# Substitutions in a nanobody designed against Yarrowia profilin

The target was profilin from an unclassified Yarrowia.

Target sequence: MSEIAKALDAMLQDSGELSGAIAMRPDYLCIGARGCAVPKDASHFAEAEKLFDADGCVSIDFKDYLVTLQKGQGVIIGVYRPK

Starting nanobody, numbered sequentially along the chain: QVQLVESGGGSVQAGGSLRLSCAASGTTVSRLVVGWFRQAPGKEREGVAALLISEGIAYYADSVKGRFTVSLDNAKNTVYLQMNSLKPEDTALYYCAAGEYDPGTNSFFRDFDYWGQGTQVTVSA

Predicted complex (target, then binder):
Amino acid sequence: MSEIAKALDAMLQDSGELSGAIAMRPDYLCIGARGCAVPKDASHFAEAEKLFDADGCVSIDFKDYLVTLQKGQGVIIGVYRPK
Amino acid sequence: QVQLVESGGGSVQAGGSLRLSCAASGTTVSRLVVGWFRQAPGKEREGVAALLISEGIAYYADSVKGRFTVSLDNAKNTVYLQMNSLKPEDTALYYCAAGEYDPGTNSFFRDFDYWGQGTQVTVSA
């Protein structure tokens, strides 16, 4: 868990374009959230499950943000960009 | 019983636009997730876009992001798929599908229980 938190912090620090980041298990349990992301957001992202492409990516028009989810090994990462 | 009827399919040249409609009856769309799926011959059906109507949240496959937009006309109980900058690889039979959304229930891996008949979209090079 601290490794997830460090990774999310690094992503936000490395990109001036990201407003937030979230990490979730494959069942969409939030295991980390930073910036504008809150754990509750994960419940809305589960609805994207049927729309991931072959590269494991989906885009969500979510409130004031464009959120991109990326499936990885044992984790789903979401990044928030301002619209 | 919920019924979905697609319309607006047709033939266009690459770079063109079409708008598909999904008219719902038998319930209000406000409690639905409405999704658009497509299937080309010899390929598996794939998700294209979806709208979680009660929350106003739209979902897009990466291959259509920036080109396709889902929207709602609540007065007509109709969900639209606006398709811009069409490419030959967008050629497929497009289906509207819907599932019920209840915030008090488990929504993980939601199934779409209601399906339309499909409308053909053909994009020529």

All structures, and all effects of substitutions on binding, were computed rather than measured.

## Round 1: G56E/I57Y

The CDR2 pair G56E/I57Y was predicted to destabilize the complex severely. Binder G56 had only grazed target D61, while I57 lay against target H44 and F62; the variant could not be placed reliably. A carboxylate near D61 might have been repelled, or the larger ring crowded, but this round could not separate the two substitutions.

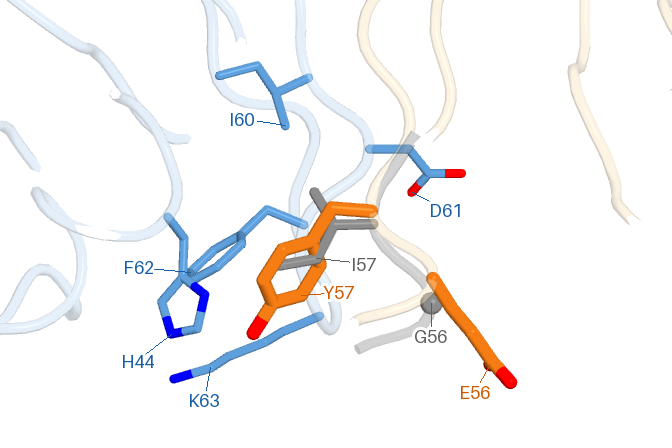
G56E/I57Y near target H44, D61 and F62, with old side chains gray, new ones orange and target residues blue. Here and below, any dashes link polar atoms that lie close in one sampled model; only those that persist from model to model count as bonds in the text.

## Round 2: E55S

E55S, also in CDR2, was predicted to be highly damaging. The glutamate had rested against target H44, and with serine no dependable binding mode emerged. Serine may have been too short to reach the histidine.

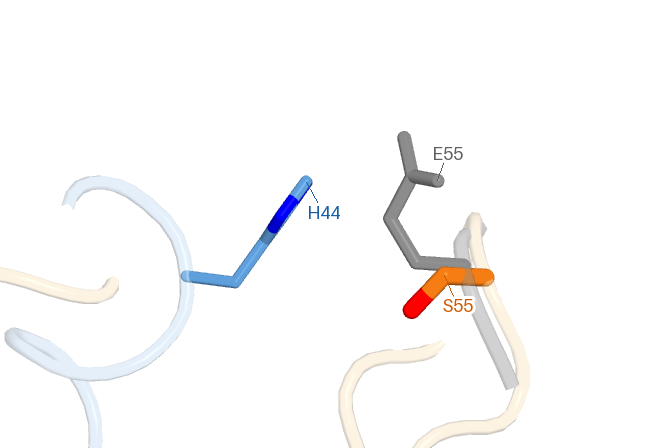
E55S laid onto the earlier design's pose, beside target H44.

## Round 3: L52E

The CDR2 substitution L52E was predicted to be beneficial and was carried forward. Leucine had only brushed target H44 and E47, whereas glutamate formed a hydrogen bond to H44, and binder Y59 gained packing against that histidine. A polar partner for the imidazole apparently outweighed the cost of bringing a negative charge near target E47.

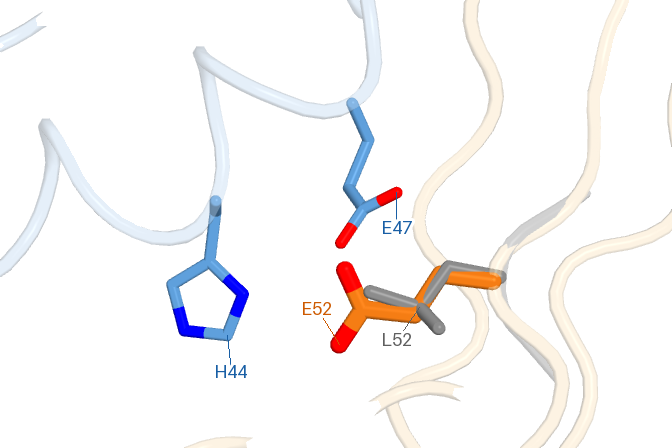
L52E with target H44 and E47.

## Round 4: A58W

A large destabilization was predicted for A58W in CDR2. The alanine had shared a main-chain hydrogen bond with D61, on a strand of the target, but the variant had no convincing placement. Backbone pairing requires a close approach, which the bulky indole may have obstructed.

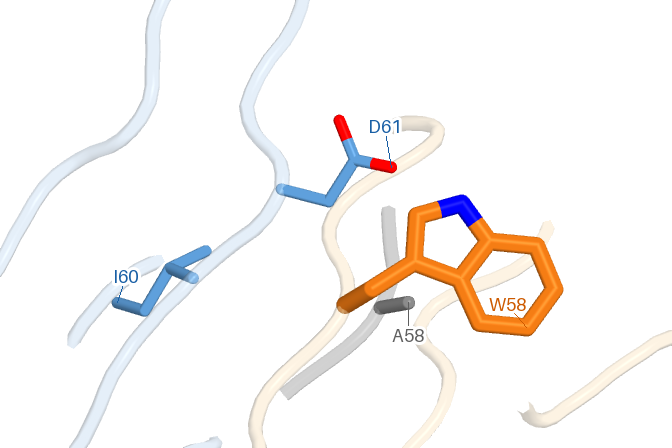
A58W laid onto the earlier design's pose, beside target I60 and D61.

## Round 5: Y59R

Y59R, at the next CDR2 position, was predicted to be strongly deleterious. Tyrosine had hydrogen-bonded to the backbone of target H44 and nestled among H44, E47 and A48 of a helix and I60 of a strand. Arginine gave no reliable model of the complex; its flexible, charged side chain probably fitted this partly nonpolar site poorly.

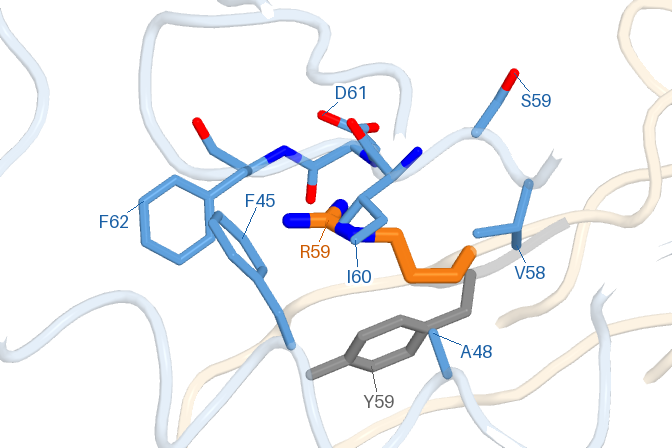
Y59R laid onto the earlier design's pose, near target F45, A48 and I60.

## Round 6: G99R/F108V

Together, the CDR3 substitutions G99R/F108V were predicted to stabilize the complex, and both joined L52E in the best design so far. Glycine had lacked a steady partner, whereas arginine formed a salt bridge with target E47. Binder F108 had by then only skimmed target D27 and A46; valine packed against target Y28 and E49, although binder F109 lost its contact with E49. Charge pairing, closer packing or both could have supplied the gain.

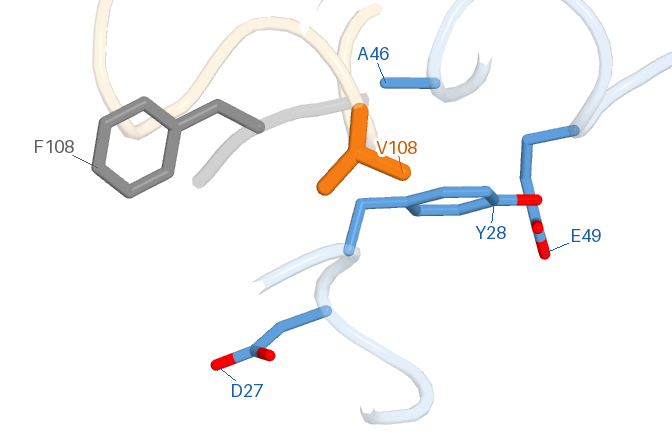
F108V with target D27, Y28, A46 and E49.

## Round 7: Y59W

Y59W was predicted to be very damaging. The tyrosine's packing partners now also included target L51, but with tryptophan the nanobody could not be positioned with confidence. Aromatic character alone seemed insufficient, perhaps because indole is larger and lacks the hydroxyl.

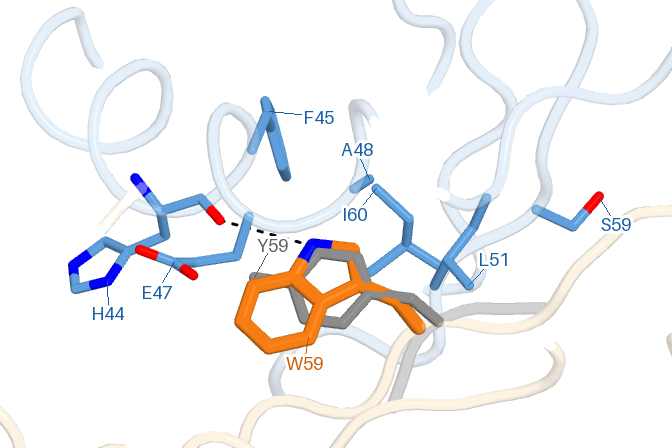
Y59W among target H44, E47, A48, L51 and I60.

## Round 8: R110K

In CDR3, R110K was predicted to destabilize the complex greatly. Arginine had made only marginal contact with target K50, and lysine preserved its charge, yet the variant lacked a trustworthy binding mode. The contacts did not explain so large an effect.

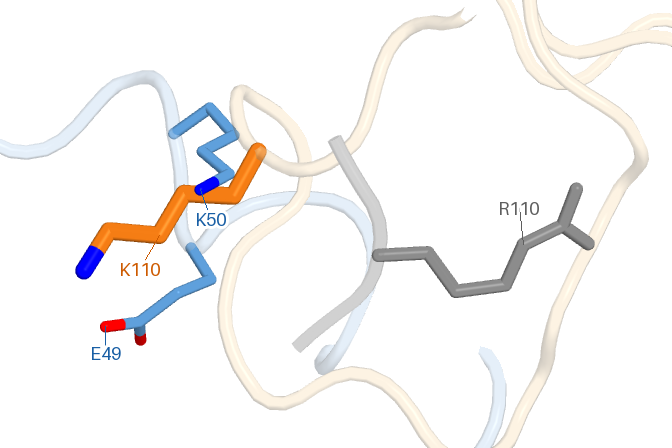
R110K laid onto the earlier design's pose, beside target E49 and K50.

## Round 9: I57M

The prediction for I57M in CDR2 was strongly deleterious. Isoleucine had packed against target H44 and F62, while methionine left the complex poorly defined. Both are hydrophobic, so the greater flexibility of methionine may have made it a poorer packing surface.

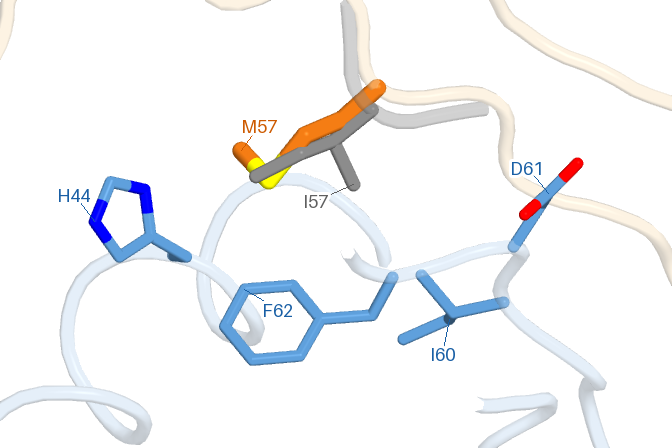
I57M with target H44, I60, D61 and F62.

## Round 10: Y59L/R99G

Combining Y59L with the reversion R99G was predicted to be highly damaging. Leucine still touched target E47, A48, L51 and I60 but lost both the hydrogen bond and the packing with H44, and glycine removed the salt bridge to E47. Binder E52 and F109 gained packing against target E47, while binder Y101 lost it and V108 parted from target Y28 and E49. Either substitution could have caused the decline.

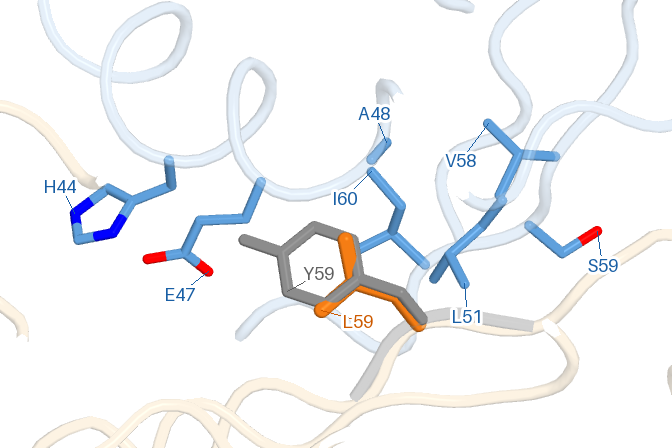
Y59L with target H44, E47, A48, L51 and I60.

## Round 11: I57R

I57R was predicted to destabilize the complex severely. Isoleucine's packing against target H44 and F62 gave way to an uncertain placement of the nanobody. Like methionine, arginine is long and flexible, and its charge may have further disfavored lying against these rings.

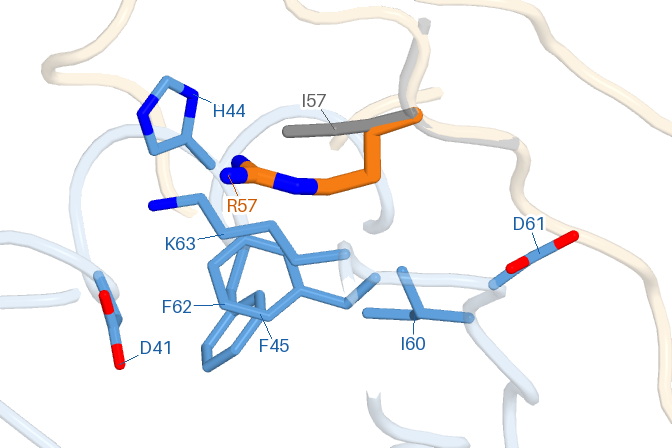
I57R laid onto the earlier design's pose, near target H44, F62 and K63.

## Round 12: Y59L

On its own, Y59L was predicted to be strongly deleterious. Leucine retained target E47, A48 and I60 but lost L51 and both interactions with H44, and binder Y101 again left target E47. Since this substitution sufficed for a large loss, round 10 could not establish the value of binder R99.

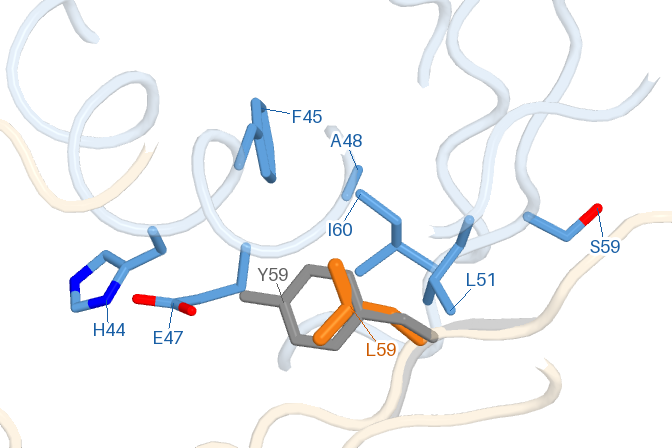
Y59L near target H44, F45, E47, A48 and I60.

## Round 13: Y59I

Heavy damage was predicted for Y59I. Isoleucine preserved packing against target E47, A48, L51 and I60, but neither touched H44 nor bonded to its backbone, and binder E52 also lost its hydrogen bond to H44. Taken together, the replacements at binder position 59 suggested a need for both the shape of tyrosine's ring and its hydroxyl.

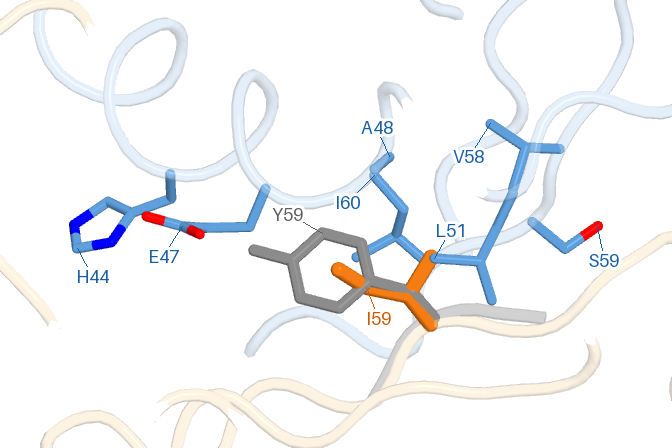
Y59I with target H44, E47, A48, L51 and I60.

## Round 14: F112Y

F112Y in CDR3 was predicted to be advantageous and entered the best design so far. Both rings made only glancing contact with target K50, so the contacts offered no explanation for the benefit of the added hydroxyl.

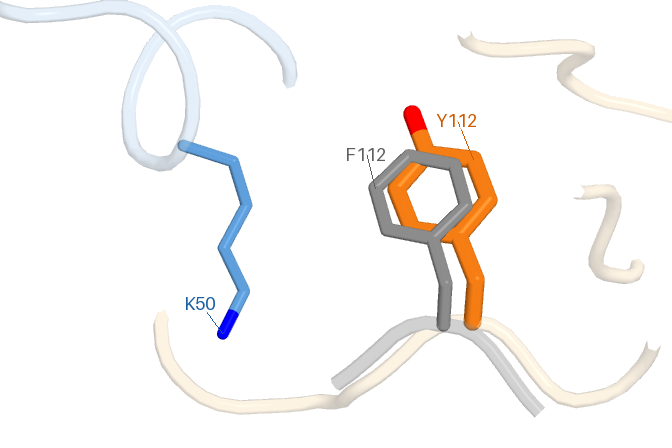
F112Y beside target K50.

## Round 15: V108S

The CDR3 substitution V108S was predicted to be roughly neutral, and valine was retained. Serine touched target A46 in place of Y28 and E49. Valine's particular contacts therefore seemed dispensable, or were offset by the new one.

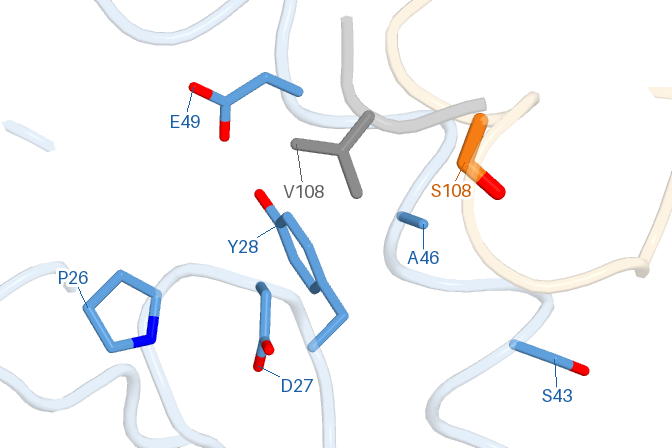
V108S with target Y28, A46 and E49.

## Round 16: I57Y

I57Y alone was predicted to be tolerated, with no clear gain, and was not adopted. Tyrosine kept the packing against target H44 and F62 and also reached K63, while binder D62 moved away from the like charge of target D55. A rigid ring may have packed where flexible methionine and arginine could not. This result cast suspicion on G56E in round 1, although the surrounding design had changed since then.

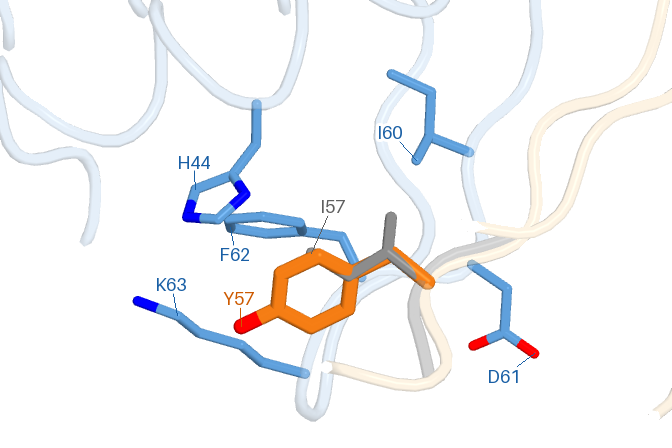
I57Y with target H44, F62 and K63.

## Round 17: E52L

The CDR2 reversion E52L was predicted to be about neutral, so glutamate stayed. Leucine gave up the hydrogen bond and merely brushed target H44 and E47; binder V33 and Y59 also lost packing against E47 and H44, respectively. In exchange, binder A50, V108 and F109 gained contacts with target L51, E47 and Y28, respectively, and binder D62 drew away from target D55. These shifts may have compensated, suggesting that the benefit in round 3 depended on context.

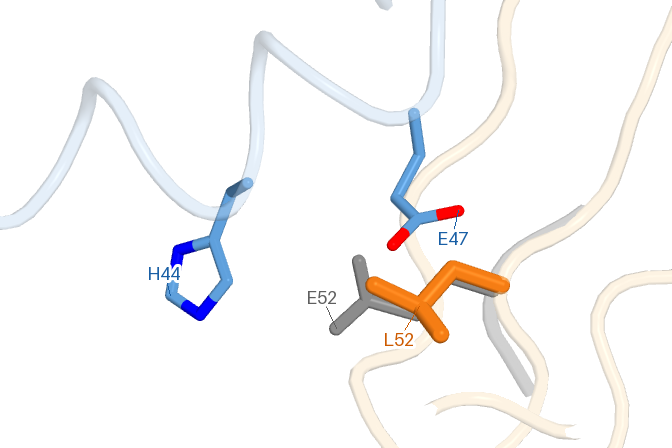
E52L with target H44 and E47.

## The final design and what the target favors

The best design overall carried L52E/G99R/F108V/F112Y and was predicted to form a far more stable complex than the starting nanobody.

Final sequence: QVQLVESGGGSVQAGGSLRLSCAASGTTVSRLVVGWFRQAPGKEREGVAALEISEGIAYYADSVKGRFTVSLDNAKNTVYLQMNSLKPEDTALYYCAAREYDPGTNSVFRDYDYWGQGTQVTVSA

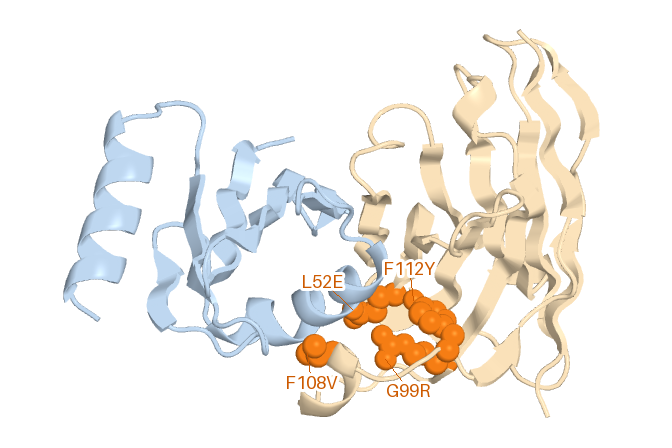
The final complex, with the target pale blue, the binder pale orange and the side chains of L52E/G99R/F108V/F112Y as orange spheres.

The predictions favored a binder whose CDR2 spanned the target's H44 helix and the neighboring strand. Tyrosine was preferred at binder position 59, where it packed against both and bonded to the H44 backbone. Position 57 suited isoleucine or tyrosine against target H44 and F62. Binder A58 and framework Y60 paired through their backbones with target D61 and S59, an arrangement that probably called for a small side chain at 58. Glutamate was favored over serine at 55, whereas its advantage at 52 depended on the background.

In CDR3, the favored design matched the charges of the helix, with binder R99 against target E47 and binder D111 against target K50, although neither salt bridge was tested alone. Binder Y101 added a hydrogen bond to target H44 and packing against E47. Position 108 accepted valine or serine, and tyrosine was preferred to phenylalanine at 112.

The predictions argued against replacing binder Y59, adding bulk at 58, putting long flexible side chains at 57 and, less certainly, introducing glutamate at 56. They also favored keeping R110, where even a conservative substitution at a residue with little target contact was predicted to be highly damaging.